User: A phenylalanine sits in a loop of my target, a response regulator from Ferrovibrio, facing an 88-residue helical minibinder.

Target: MARILIVDDEPALRESLVVALHKAGHGVTSVGDGQAALEAAEKLPFEVVITDLIMPNVDGLEAIKRFRKTSEHVRIIAMSGGGRTRQFDVLDYARQFGADEAIAKPFRIAELLGLVRKVLGEPALGEPVHGDPGKD

Starting binder: SPELEREIAEVEAQVTYLYDQKRLLRRLVARSLAYVRAAENEGSPEAARMILTTPAEREKLSQDADAIYEAHLAKRRELARLRREAAQ

In silico complex, binder last:
Amino acid sequence: MARILIVDDEPALRESLVVALHKAGHGVTSVGDGQAALEAAEKLPFEVVITDLIMPNVDGLEAIKRFRKTSEHVRIIAMSGGGRTRQFDVLDYARQFGADEAIAKPFRIAELLGLVRKVLGEPALGEPVHGDPGKD
Amino acid sequence: SPELEREIAEVEAQVTYLYDQKRLLRRLVARSLAYVRAAENEGSPEAARMILTTPAEREKLSQDADAIYEAHLAKRRELARLRREAAQ
Repeated sequence: MARILIVDDEPALRESLVVALHKAGHGVTSVGDGQAALEAAEKLPFEVVITDLIMPNVDGLEAIKRFRKTSEHVRIIAMSGGGRTRQFDVLDYARQFGADEAIAKPFRIAELLGLVRKVLGEPALGEPVHGDPGKD
Repeated sequence: SPELEREIAEVEAQVTYLYDQKRLLRRLVARSLAYVRAAENEGSPEAARMILTTPAEREKLSQDADAIYEAHLAKRRELARLRREAAQ
């Protein structure tokens, strides 16, 4: 159980993520842009933020740096469409600016749920608890 | 030809994606520089706290944005060639 903020300007994807994360037992808040995301984070301490990078107002790279500035504990998962050129991948910038994980669209919902478990320190589904990346 | 039409659609998507990537990087640099100028010219402590990039990060982001824009222009030329081919 974690408090999760979803930031994405595509309503259908946002709704699909909300449903999936609720079914996984998380408390979910969703917003459509980066400014709304920063405002929501001022009101509630989120444990996980899942954010798109290309948005109309405050973009995701700026949002990531601001979230990291306000909390060293928040887990940040960046989403973006991958470029066809392998030279330029905005997900690399997301990691540089403080994202803990990054995922390229299109992705399966199960892949995103796996990243949420990973950043929360839960064992991956189907793997033994052999413990390289985990603490405890 | 259906294969050519599919290729045109694919290249069109790449043109848009590269432009959006370039814009994202340039907007971040521009906002950071605006805060730098406000902090320096007005002595604003709030502006100084809003500076989210180092000079080295801004330089790299600008160089990458320039390279992405060159790739965008190359894709636009490719699209124009494909459209001429489709019109034959």

Model: That is target Phe88. The structures and outcomes here come from computational predictions of the interface, not from measurements. Each mutant is compared with the template, the best binder so far.

User: Binder Tyr35 grazes target Glu62 and Arg66, while Leu52 packs against target Lys65 and hydrogen-bonds to it through the backbone. Would histidine in place of Tyr35 and glutamine in place of Leu52 be an upgrade?

Model: No, a predicted downgrade, with no reliable pose. Polar glutamine may pack less well, but either mutation could be responsible.

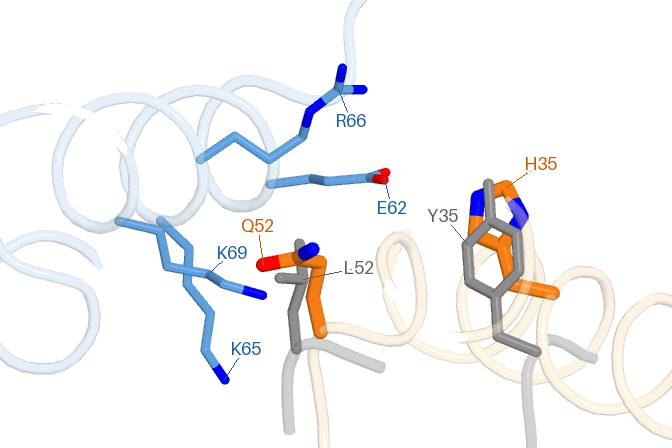
Glutamine in place of Leu52 and histidine in place of Tyr35, with old side chains gray, new ones orange, and target Glu62, Lys65, Arg66 and Lys69 blue. In every panel, a dashed line is a polar contact in that particular model; the discussion ignores those that don't recur across predictions.

User: Binder Arg31 forms a salt bridge with target Glu62, and Asp64 hydrogen-bonds to target Tyr93. Does lysine in place of both Arg31 and Asp64 leave binding intact?

Model: No, predicted binding is impaired, and the pose is uncertain. Shorter reach at 31 or reversed charge at 64 may disrupt those pairings.

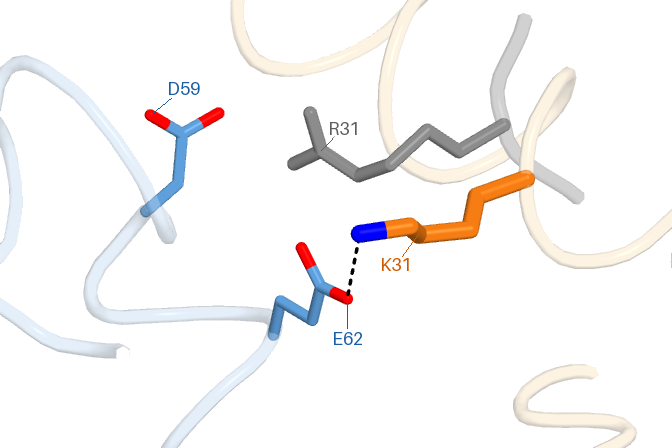
Lysine in place of Arg31, near target Asp59 and Glu62.

User: Binder Glu10 brushes target Arg84, and Ile68 rests on target Phe88. Is the interaction likely to be reinforced by tryptophan in place of Glu10 and leucine in place of Ile68?

Model: No, it is predicted to stay as is, though the placement is doubtful. Neither mutation is kept.

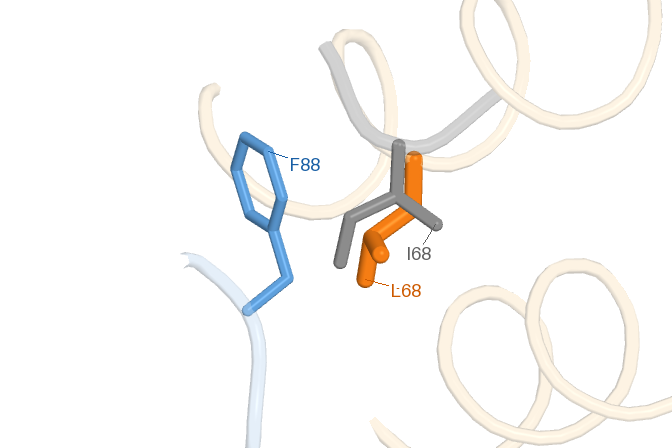
Leucine in place of Ile68, beside target Phe88.

User: Binder loop residue Thr53 has no stable contact. Does the mutant with phenylalanine in place of Thr53 lose affinity?

Model: No, predicted affinity is preserved. The ring meets target Lys65 and Phe97, but the binder's first helix loses contacts with target Asn57, Glu62 and Phe97, perhaps cancelling the gain. The template stays.

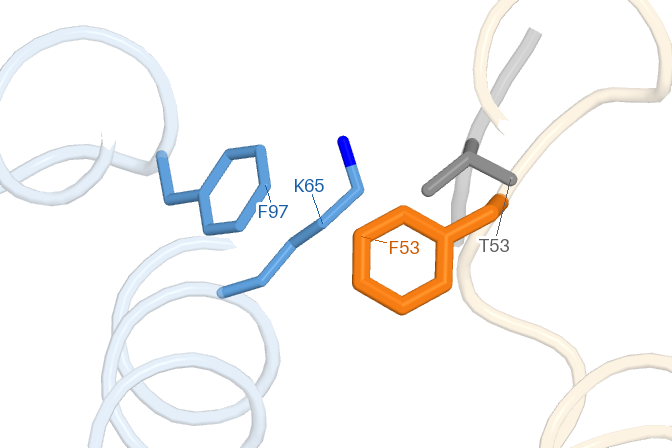
Phenylalanine in place of Thr53, with target Lys65 and Phe97.

User: Binder Val11 has no regular partner on the target. Does threonine in place of Val11 improve or worsen binding?

Model: Neither; it looks neutral in the prediction. Threonine makes no lasting contact either and is not adopted.

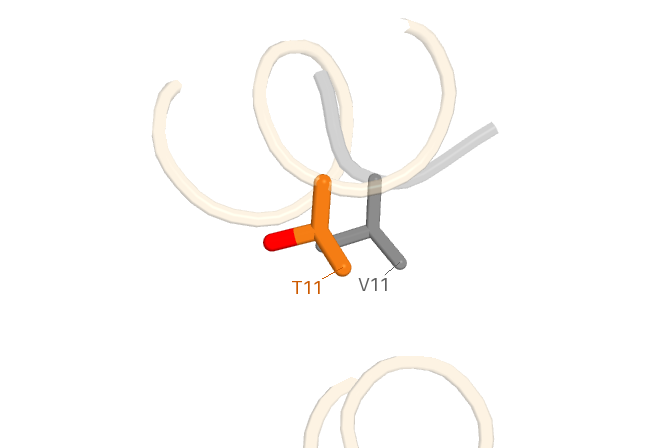
Threonine in place of Val11, with no target residue close enough to draw.

User: Say what arginine in place of Glu10, which skims target Arg84, does to the interaction.

Model: It tightens the predicted interaction, and this becomes the template. Contacts do not explain it: Arg10 finds no steady partner, and binder Glu57 loses its salt bridge to target Lys65.

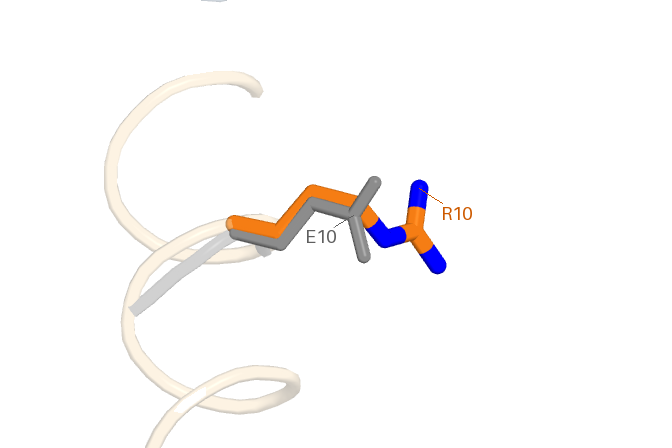
Arginine in place of Glu10, with the old binder laid onto the new pose and no target residue nearby.

User: Binder Tyr17 now packs against target Gly83, Arg84 and Val90, hydrogen-bonding to Asp89 and the Val90 backbone. Gln21 touches target Phe88 and Val90, Glu57 grazes target Lys65, and Ala67 meets target Phe88. Suppose someone put leucine in place of Tyr17, tyrosine in place of Gln21, tryptophan in place of Glu57 and valine in place of Ala67. An upgrade?

Model: No, a large predicted downgrade, without a dependable pose. Losing Tyr17's ring and hydroxyl may contribute, as may crowding elsewhere.

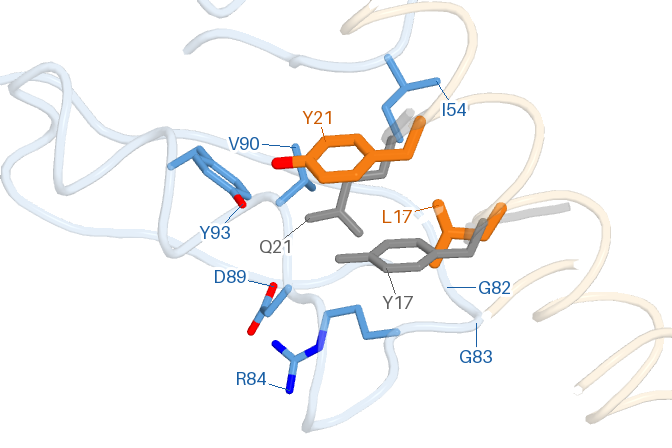
Leucine in place of Tyr17 and tyrosine in place of Gln21, laid onto the earlier pose near target Gly83, Arg84, Asp89 and Val90.

User: Binder Asp20 lies against target Ile54, while Thr53 still lacks a partner. Do serine in place of Asp20 and phenylalanine in place of Thr53 leave binding intact?

Model: No, they impair modelled binding and leave the pose unresolved. The phenylalanine alone is neutral on the earlier template, so suspicion falls on serine, perhaps too small to cover Ile54.

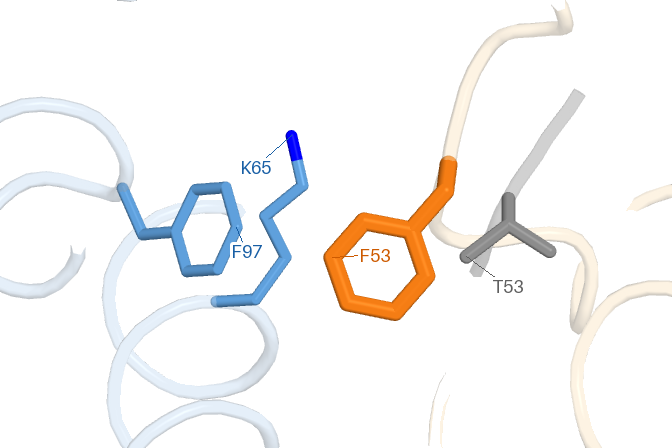
Phenylalanine in place of Thr53, near target Lys65 and Phe97.

User: Is the interaction likely to be reinforced by arginine in place of Tyr17, the ring lying against target Gly83, Arg84 and Val90?

Model: No, it is predicted to be undermined. No clear pose emerges, but a positive charge may be unwelcome beside Arg84.

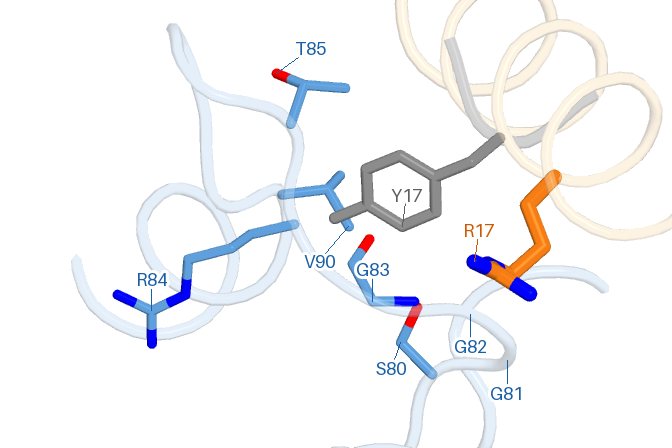
Arginine in place of Tyr17, near target Gly83, Arg84 and Val90.

User: Binder Tyr17 also hydrogen-bonds to target Asp89 and Val90. Does the mutant with phenylalanine in place of Tyr17 lose affinity?

Model: Yes, predicted affinity is lost. The geometry is uncertain, but only the hydroxyl is removed, suggesting that its hydrogen bonding matters.

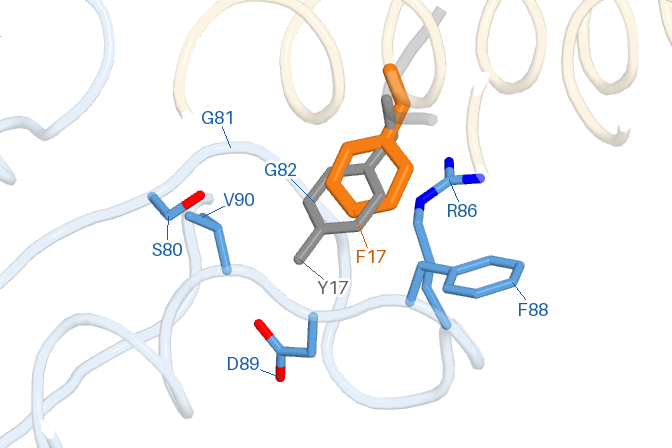
Phenylalanine in place of Tyr17, near target Phe88, Asp89 and Val90.

User: Binder Leu18 leans on target Phe88. Can you tell me whether phenylalanine in place of Leu18 improves or worsens binding?

Model: It worsens predicted binding, with no trustworthy placement. A bulkier, rigid ring may fit poorly against Phe88.

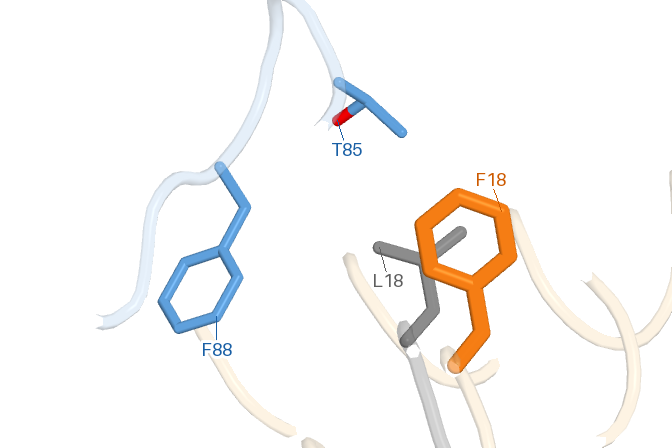
Phenylalanine in place of Leu18, beside target Thr85 and Phe88.

User: Binder Tyr17 holds the target's Gly83 loop, and Leu52 touches target Glu62, Lys65 and Arg66. Binder Leu61 covers target Tyr93 and Phe97, and Ile68 meets target Phe88. Say what happens with tryptophan in place of Tyr17, aspartate in place of Leu52, threonine in place of Leu61 and leucine in place of Ile68.

Model: The modelled interaction loosens greatly, and its contacts cannot be assigned. Making two packing leucines polar is plausibly costly, though no mutation is isolated.

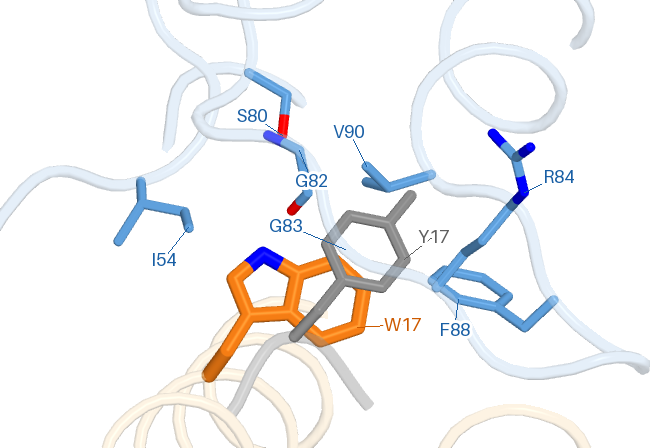
Tryptophan in place of Tyr17, near target Ile54, Gly83, Phe88 and Val90.

User: Binder Lys22 has no stable contact, and Leu24 nestles against target Leu53, Ile54 and Leu61. Would tyrosine in place of Lys22 and isoleucine in place of Leu24 be an upgrade?

Model: No, a computed downgrade. With two mutations and no settled pose, the cause is unclear.

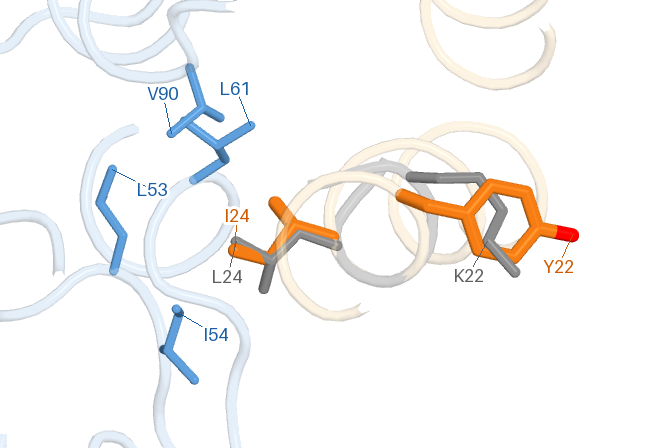
Isoleucine in place of Leu24 and tyrosine in place of Lys22, with target Leu53, Ile54, Leu61 and Val90.

User: Binder Gln21 touches target Phe88 and Val90, and Leu52 lies across target Glu62, Lys65 and Arg66. Do leucine in place of Gln21 and isoleucine in place of Leu52 leave binding intact?

Model: Yes, and predicted binding improves greatly, making this the template. Both keep their packing partners. Position 52 loses its backbone hydrogen bond to Lys65, but binder Ile51 gains one to target Lys69, and Tyr17 gains packing against target Ile54 and Phe88. Leucine probably suits the nonpolar neighbours of position 21 better than glutamine, though the credit cannot be divided.

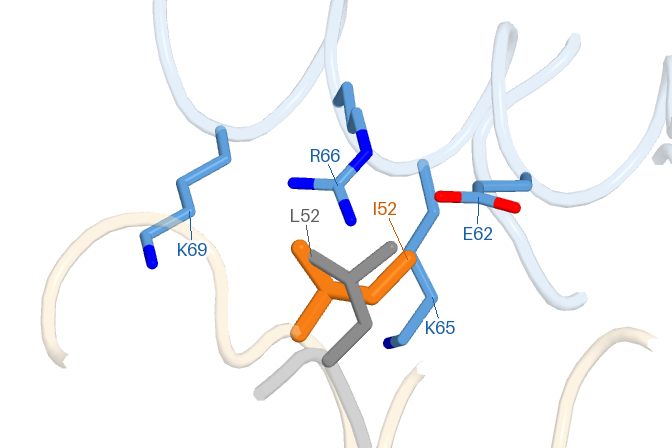
Isoleucine in place of Leu52, with target Glu62, Lys65, Arg66 and Lys69.

User: Binder Ile51 has that backbone bond, and Asp64 still bonds to target Tyr93. Is the interaction likely to be reinforced by threonine in place of Ile51 and glutamate in place of Asp64?

Model: No, it is predicted to be badly undermined. Glu64 keeps Tyr93, but the pose shifts: Thr51 only grazes target Arg95 and Gln96, and binder Tyr17 loses target Phe88. New packing against target Tyr93 and Phe97 apparently cannot compensate.

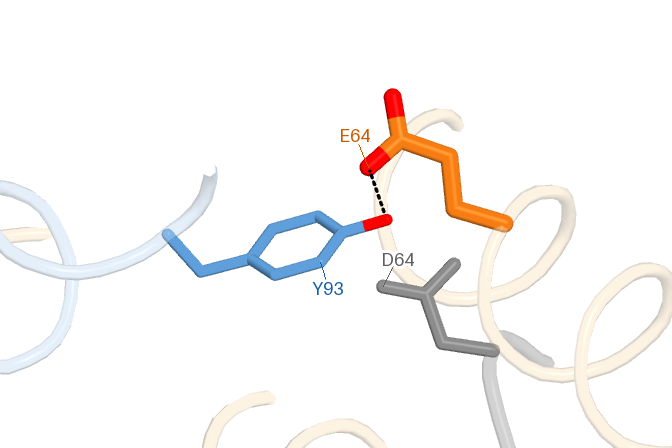
Glutamate in place of Asp64, beside target Tyr93.

User: Ala48, in the binder's second helix, makes no consistent contact. Does the mutant with arginine in place of Ala48 lose affinity?

Model: No, computed affinity is preserved, probably because arginine does not engage the target either. The template is unchanged.

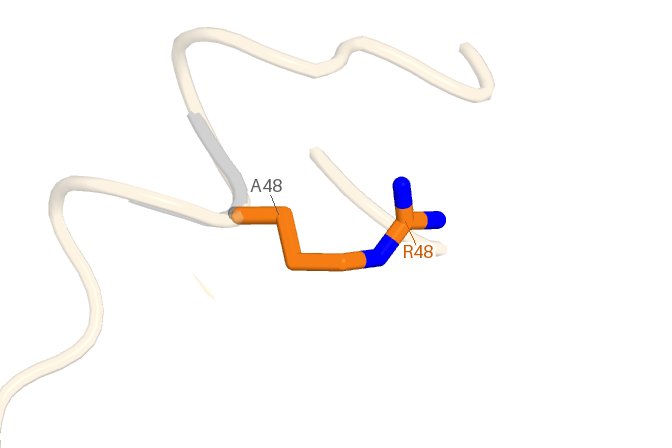
Arginine in place of Ala48, with no target residue close enough to draw.

User: Binder Ala13 skims target Gly83, Leu21 meets target Phe88 and Val90, Met50's backbone bonds to target Arg66, and Thr53 brushes target Lys65. Does binding improve or worsen with methionine in place of Ala13, tyrosine in place of Leu21, asparagine in place of Met50 and serine in place of Thr53?

Model: It is predicted to worsen. Met13 reaches target Gly82, Tyr21 adds target Asp89 and Tyr93, Asn50 keeps the backbone bond, and Ser53 has no firm contact. However, binder Leu18, Leu24 and Leu61 lose target Thr85, Ile54 and Phe97, respectively. That lost packing may outweigh the additions.

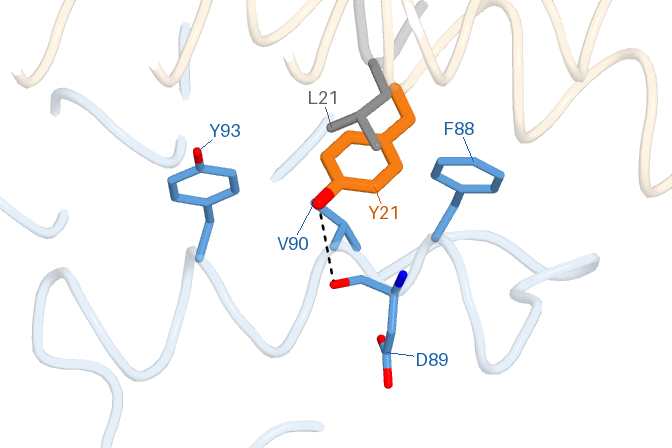
Tyrosine in place of Leu21, with target Phe88, Asp89, Val90 and Tyr93.

User: Binder Val11 lacks a partner, Leu24 touches target Ile54, Asp59 and Leu61, Ile52 spans target Glu62, Lys65 and Arg66, and Thr53 grazes that lysine. Say what happens with threonine in place of Val11, isoleucine in place of Leu24, leucine in place of Ile52 and phenylalanine in place of Thr53.

Model: The predicted interaction tightens, and all four are kept. Thr11 stays unengaged, Ile24 retains only Ile54, Leu52 keeps the same partners, and Phe53 packs against target Lys65 and Phe97. Binder Leu21 gains target Tyr93, and Leu28 gains target Leu61, although polar links to target Pro56 and Lys65 go. Broader nonpolar packing may explain it, but Thr11 and Phe53 are each neutral alone on the starting binder, so context seems to matter.

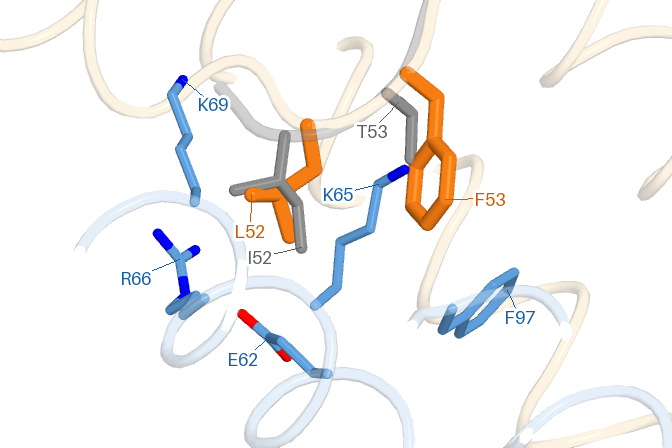
Leucine in place of Ile52 and phenylalanine in place of Thr53, with target Glu62, Lys65, Arg66 and Phe97.

User: Which design is best overall?

Model: That last mutant, which has a confidently modelled interface and is predicted to bind far better than the start. It carries Arg10, Thr11, Leu21, Ile24 and Phe53, with Leu52 restored.

Final binder: SPELEREIARTEAQVTYLYDLKRILRRLVARSLAYVRAAENEGSPEAARMILFTPAEREKLSQDADAIYEAHLAKRRELARLRREAAQ

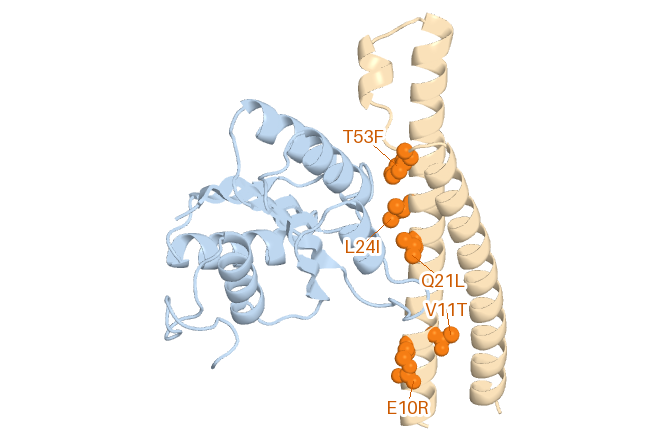
The final complex, with the target pale blue, the binder pale orange and side chains that differ from the start as orange spheres.

User: What does this target want from a binder?

Model: The predictions favor tyrosine at binder position 17, packing and hydrogen-bonding around target Phe88 and Val90. They favor aliphatic side chains around Phe88, namely binder Leu18, Leu21, Ala67 and Ile68. Target Tyr93 and Phe97 take nonpolar cover from binder Leu25, Leu28, Leu61 and, in the final combination, Phe53.

Binder Asp20 and Ile24 cover target Ile54, while Arg31 pairs with target Glu62 and Asp64 with target Tyr93. The binder's loop offers a nonpolar side chain at 52 and backbone hydrogen bonding to target Lys69.

The predictions disfavor arginine or phenylalanine at 17 and phenylalanine at 18. Less certainly, since the evidence comes from combined mutations, they disfavor serine at 20, tyrosine at 21, polar residues at 51, 52 or 61, and replacing Asp64.